# A helical minibinder against a DUF3088 domain-containing protein

The surface covered by the binder lay on a DUF3088 domain-containing protein from Alphaproteobacteria. It combined a helical stretch, where small glycines and alanines sat among larger side chains, with loops carrying charged, aromatic and proline residues.

Target sequence: MPRDHLFLLAPDFVDPAYPGRRFYCWHCALIEGVLAGFPALAGRLDVTRLPWPRPRQALIDRVGEAHQSLPLLVLAADAPDCLATRRHGAVRFIADMDAILRALHERHGIPEPHP

The 63-residue starting binder: MSELDEMIEEIKKELTPKQLEKYEEIAEQVKEHLKKNGASERTVFYFMVFLRYYANLLKKEEQ

Every structure and binding outcome here was predicted in silico, not measured. Each round mutated the current lead, meaning the best binder so far, and compared the variant with it.

## Side chains along binder helices 2 and 3

Following K22Y in round 1, the complex showed impaired predicted binding. The mutation exchanged a flexible, positively charged lysine on helix 2 for a neutral aromatic ring. Neither the starting binder nor the variant could be placed reliably on the target, so no contact explained the decline.

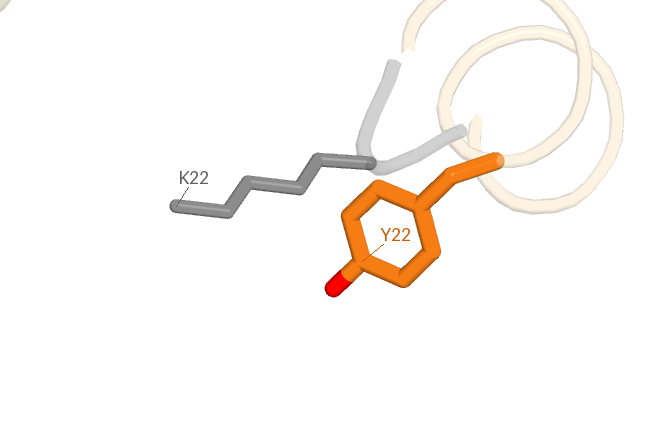
K22Y, with the old binder laid onto the new pose, the old side chain gray and the new one orange; target residues, blue in other close-ups, were too distant to draw. Throughout, dashed lines are the polar contacts of just the one model drawn; the description keeps to bonds found in a majority of the models.

Round 2 introduced Y53R, which was predicted to be harmful to binding. A tyrosine on helix 3 gave way to a long cationic side chain, removing a ring that could offer a broad packing surface. The binder's orientation remained uncertain, and so did the cause.

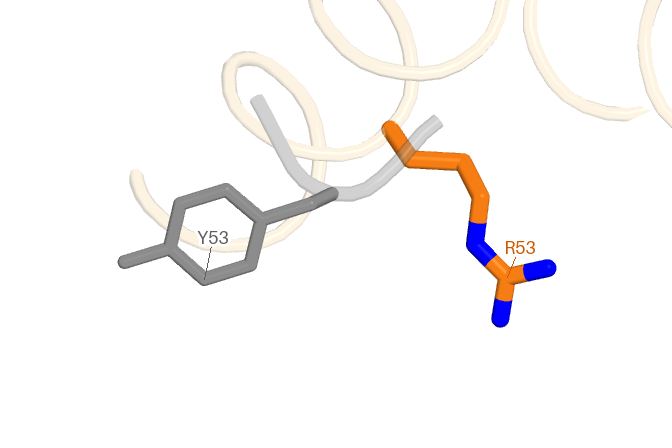
Y53R, with the old binder laid onto the new pose and no target residue near enough to draw.

In round 3, the complex formed by the binder bearing Q29Y and V49M was predicted to be looser than with the current lead. Both side chains grew, an amide becoming aromatic on helix 2 and a branched valine becoming a flexible methionine on helix 3. Without a dependable structure, their effects could not be separated.

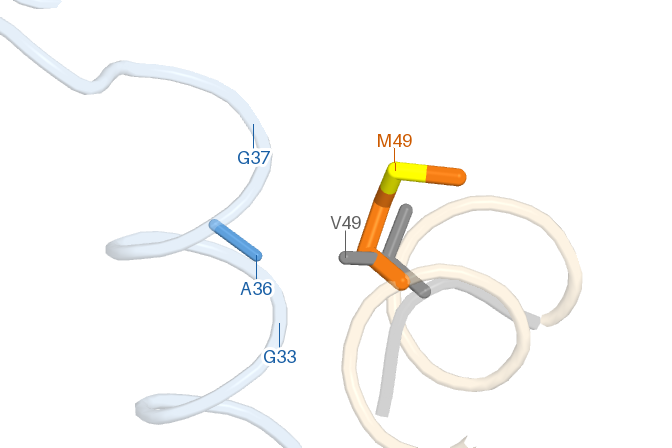
V49M, with target G33, A36 and G37.

Round 4 modified the binder through Y46W and Y53N, and its predicted affinity fell. One aromatic side chain on helix 3 was enlarged and another was replaced by a short amide. Both variants lacking binder Y53 had now fared worse, although here the tryptophan could also have been responsible, and the contacts were unresolved.

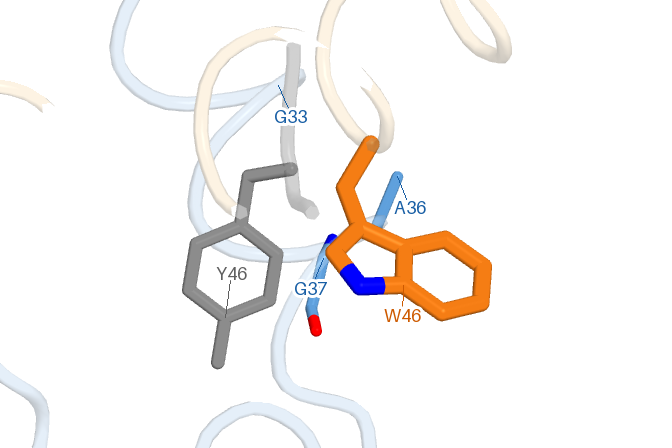
Y46W, with the old binder laid onto the new pose beside target G33, A36 and G37.

For Y54Q in round 5, the computed call was worse binding. Glutamine preserved hydrogen-bonding ability at this helix 3 position but gave up the ring. The ring's shape may have mattered, though there was no trustworthy arrangement of the chains to confirm it.

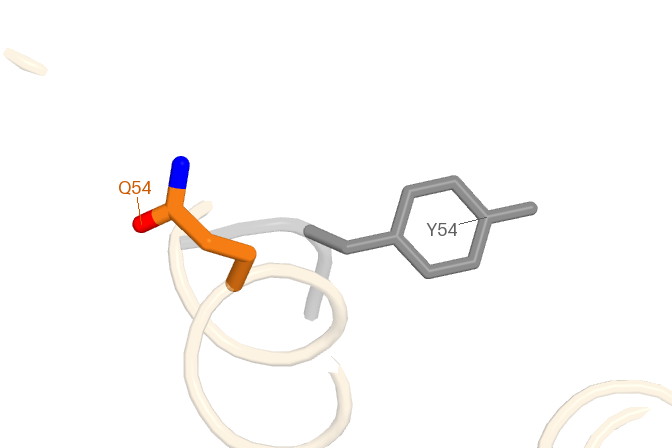
Y54Q, with the old binder laid onto the new pose and no target residue within drawing distance.

## Binder helix 2 and the preceding loop

The modeled complex in round 6 suggested that V30F loosened binding relative to the current lead. This helix 2 position stayed hydrophobic while becoming much bulkier. Crowding was a possible cause, but the binder still had no well-defined placement.

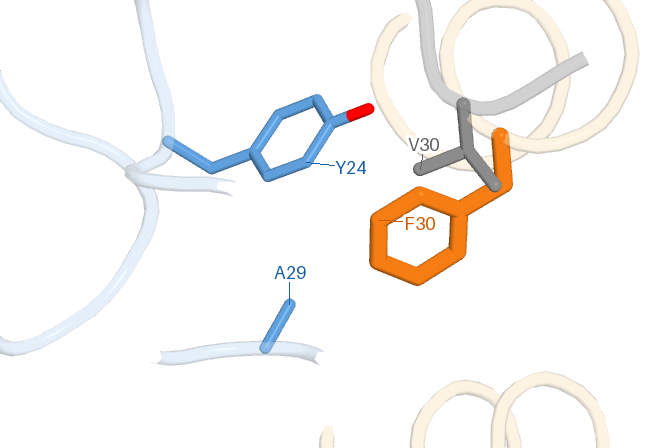
V30F, with target Y24 and A29.

Following V30L in round 7, the complex showed impaired predicted binding. Leucine was a milder enlargement at the same site, and it generally suits helices better than valine does. Although the contacts remained uncertain, the two results suggested that binder position 30 preferred a compact side chain.

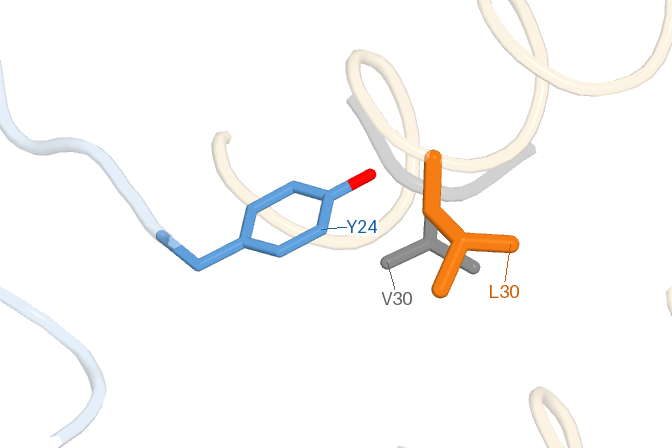
V30L, with target Y24.

Round 8 paired L15F with H33Q, a combination predicted to harm binding. A loop leucine became aromatic, while a histidine on helix 2 became an amide. No reliable interface emerged to show which change mattered, and the starting design remained the current lead.

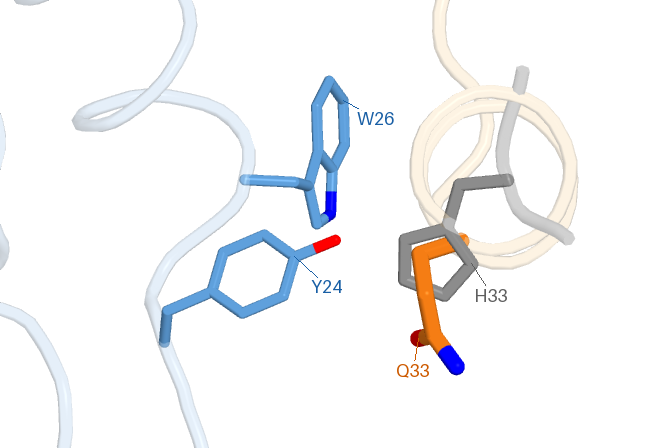
H33Q, with target Y24 and W26.

In round 9, the complex with the binder bearing K22R was predicted to be far tighter than with the current lead. With lysine the binder had lacked a settled position, whereas now it docked in a defined way. Binder R22, on helix 2, formed a salt bridge with target D12 and packed against target R22, despite their like charges.

Lysine is also positive, so charge alone could not explain the gain. Arginine's flat guanidinium group can both pair with a carboxylate and lie against another side chain, a combination that lysine and tyrosine probably could not match. K22R was carried forward.

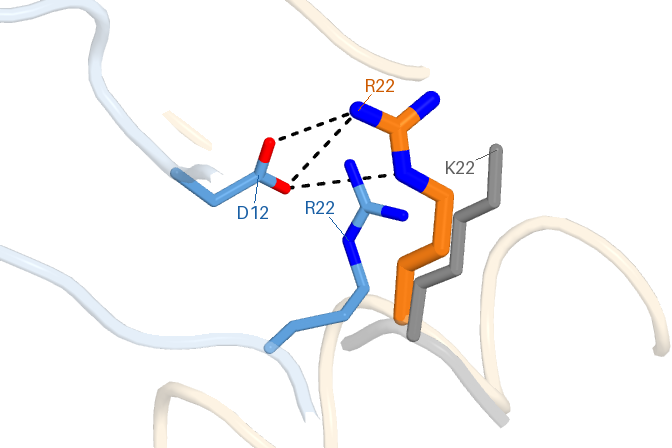
K22R, with target D12 and R22.

## The patch around target Y24, W26 and A29

Round 10 altered the binder through V30L and F47Y, and its expected affinity dropped. Binder L30 rested against target Y24, as valine had. On helix 3, binder Y47 kept the phenylalanine's contacts with target W26, A29 and L30 and added a hydrogen bond to the backbone of W26. Elsewhere, however, binder H33 lost its packing against target Y24.

The new hydrogen bond was therefore not enough to improve the pair. Leucine may have disturbed the fit around target Y24, consistent with round 7, but F47Y was not tested alone.

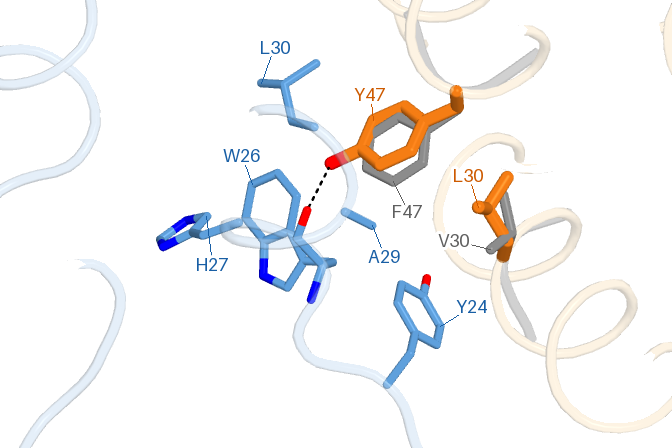
F47Y and V30L, with target Y24, W26, H27, A29 and L30.

For F50Q in round 11, the computed call was far worse binding. Binder F50, on helix 3, had lain against target A29 and E32, and with glutamine there the binder could no longer be positioned with confidence. The ring probably covered the alanine methyl group and the nonpolar part of the glutamate in a way that a flexible polar amide could not.

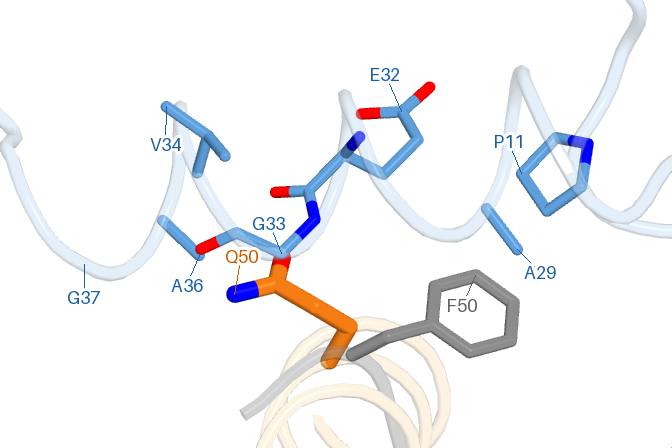
F50Q, with the variant laid onto the earlier design's pose among target residues including P11, A29 and E32.

Modeling in round 12 suggested that N37L with F47W loosened binding greatly. Binder N37, on helix 2, had only grazed target W26, while binder F47 had fitted against target W26, A29 and L30. The variant had no dependable binding geometry. The larger indole may have overfilled that site, although a contribution from the leucine could not be excluded.

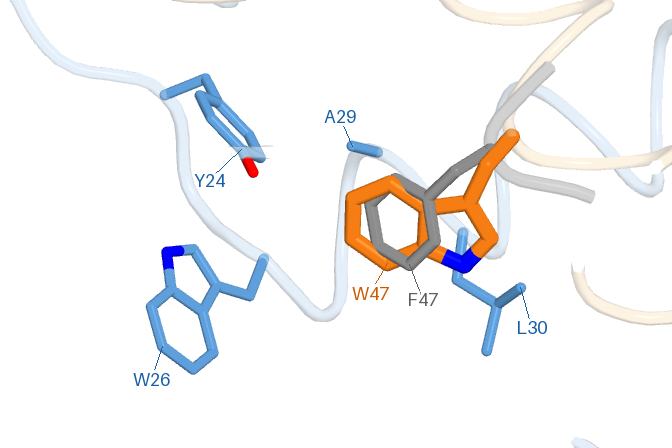
F47W, with target Y24, W26, A29 and L30.

Following H33Q alone in round 13, the complex showed essentially unchanged predicted binding. Like histidine, binder Q33 hydrogen-bonded to target Y24 and leaned on target W26, though it no longer packed against Y24. An amide apparently performed enough of the imidazole's role at this helix 2 position. With no clear gain, the current lead kept H33.

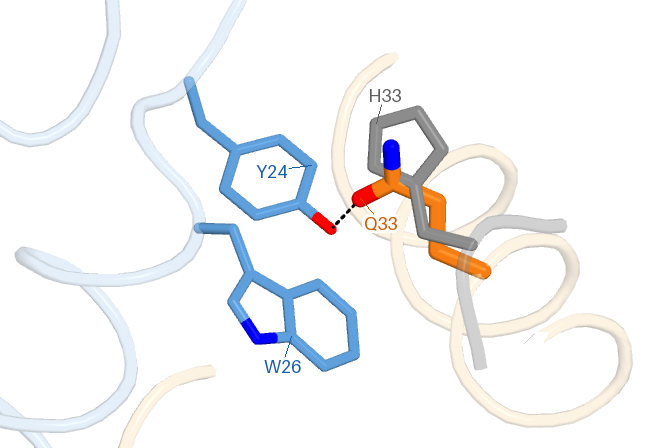
H33Q, beside target Y24 and W26.

## The target helix around G33 and the loop around R22

Round 14 introduced V49N, which was predicted to be highly beneficial to binding. Valine on binder helix 3 had touched target G33 and A36. Asparagine gave up the A36 contact, stayed against G33 and formed a hydrogen bond to its backbone. Binder Y53 also gained packing against target P11.

Having no side chain, glycine leaves its backbone accessible, which plausibly made a short amide a better partner than a hydrophobic group. The added contact a turn along the binder helix hinted at better seating as well. V49N joined K22R in the current lead.

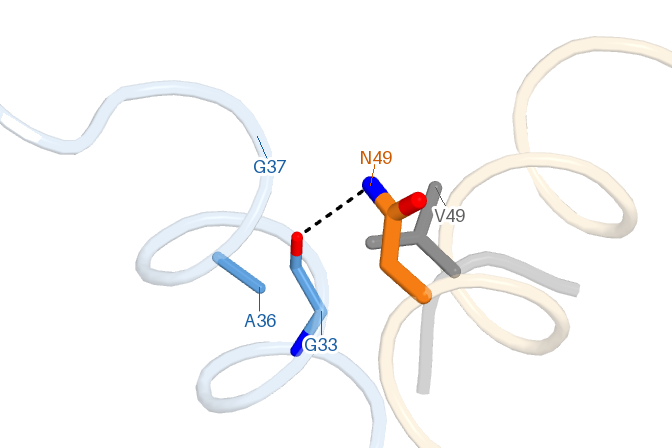
V49N, with target G33, A36 and G37.

In round 15, the complex with the binder bearing N49E and F50Y was predicted to be looser than with the current lead. Binder E49 still touched target G33 but lost the backbone hydrogen bond. Binder Y50 retained the ring's packing against target A29 and E32, and exchanged packing against target P11 for a hydrogen bond to its backbone.

Unlike asparagine, a charged glutamate cannot donate a hydrogen bond to a backbone carbonyl, and it is costly to remove from water. That offered a plausible explanation, but the tyrosine's share was unknown.

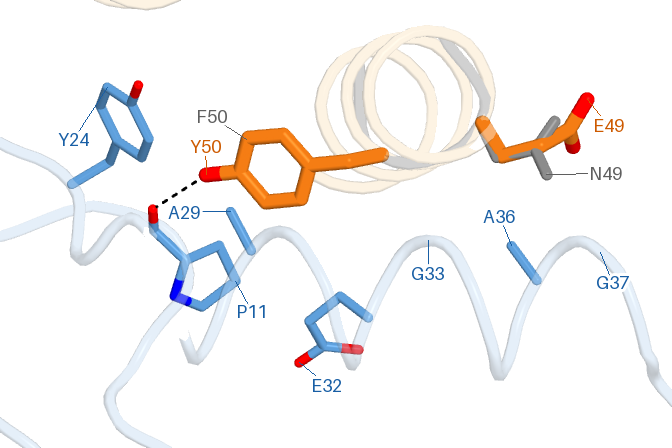
F50Y and N49E, with target residues including P11, A29, E32 and G33.

Round 16 changed the binder through Q29E, and its predicted affinity fell. Binder Q29, on helix 2, had hydrogen-bonded to the backbone of target R22 and packed against target Y24. Glutamate merely brushed target R22, F23 and Y24. Binder I26 also lost contact with target D12, as did binder Y53 with target P11.

Because the two side chains are nearly the same size, the likely cause was the replacement of a neutral hydrogen-bond donor by a charged acceptor. The current lead kept Q29.

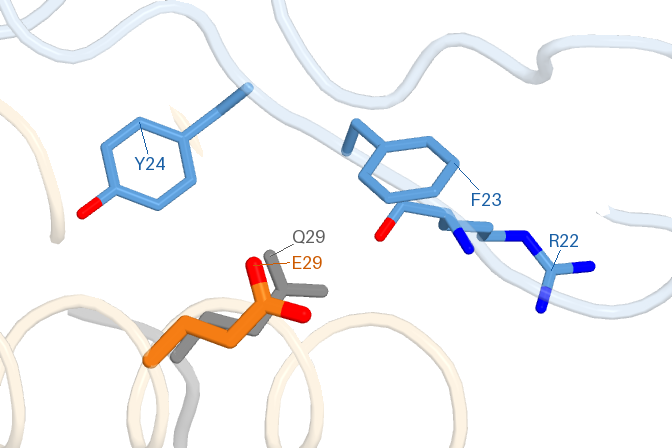
Q29E, with target R22, F23 and Y24.

For N37K with F45W in round 17, the computed call was better binding. Neither original residue had maintained contact with the target in the current lead. Now binder K37 reached from helix 2 to target W26, and binder W45 on helix 3 lay against target G37 and F38.

Lysine's long methylene chain can rest on an aromatic ring, and tryptophan offers more surface than phenylalanine, so the pair probably helped by extending the interface. Neither could be credited separately, and both were kept.

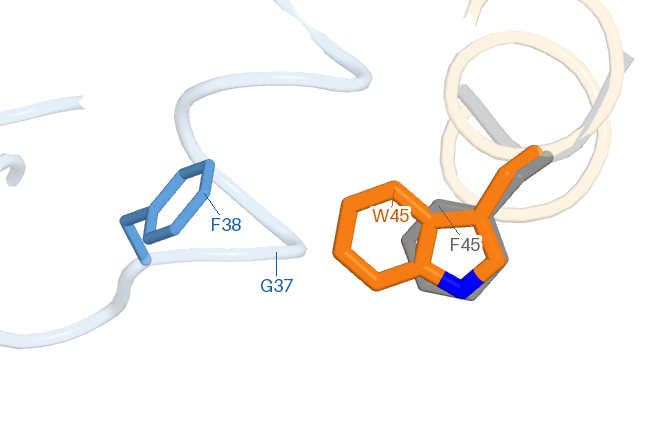
F45W, with target G37 and F38.

## The assembled interface

The best design overall carried K22R, N37K, F45W and V49N. It was predicted to bind far better than the starting design, and its interface was modeled with confidence.

Final sequence: MSELDEMIEEIKKELTPKQLERYEEIAEQVKEHLKKKGASERTVWYFMNFLRYYANLLKKEEQ

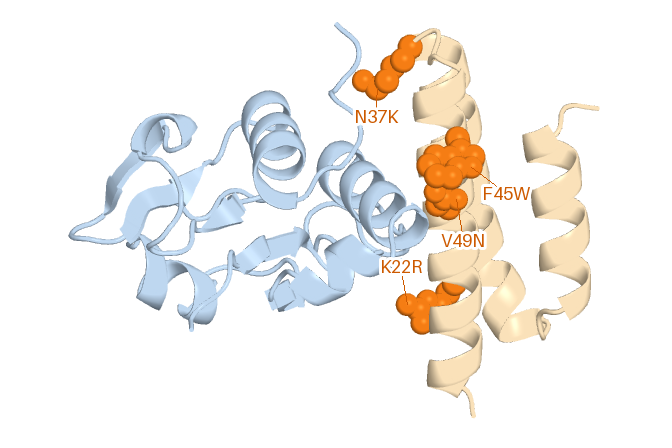
The whole final complex, with the target pale blue, the binder pale orange and the side chains that differ from the start shown as orange spheres.

## What this target wants from a binder

On binder helix 2, the predictions favored arginine at position 22 to pair with target D12, and glutamine at 29 to hydrogen-bond to the backbone of target R22. Binder I26 and a compact V30 packed against target Y24, while either histidine or glutamine at 33 supplied a hydrogen bond to it.

On binder helix 3, they favored phenylalanines at 47 and 50 over the patch around target A29, and a short neutral amide at 49 for the backbone of target G33. Tryptophan at binder position 45 and lysine at 37 were favored as a pair. Tyrosines filled out the final interface: binder Y46 covered target L30, G33, V34 and F38, while binder Y53 and Y54 packed against target P11 and hydrogen-bonded to target R49 and D12, respectively.

In the binder, the predictions disfavored tyrosine at 22, glutamate at 29, larger side chains at 30, and the replacement of rings by the polar or charged side chains tried at 50, 53 and 54. Larger rings at 46 or 47, and methionine or glutamate at 49, also appeared in poorer variants, though only alongside other mutations. Overall, the predictions favored closely fitted rings on the target's nonpolar surfaces and neutral amides where its backbone lay within reach.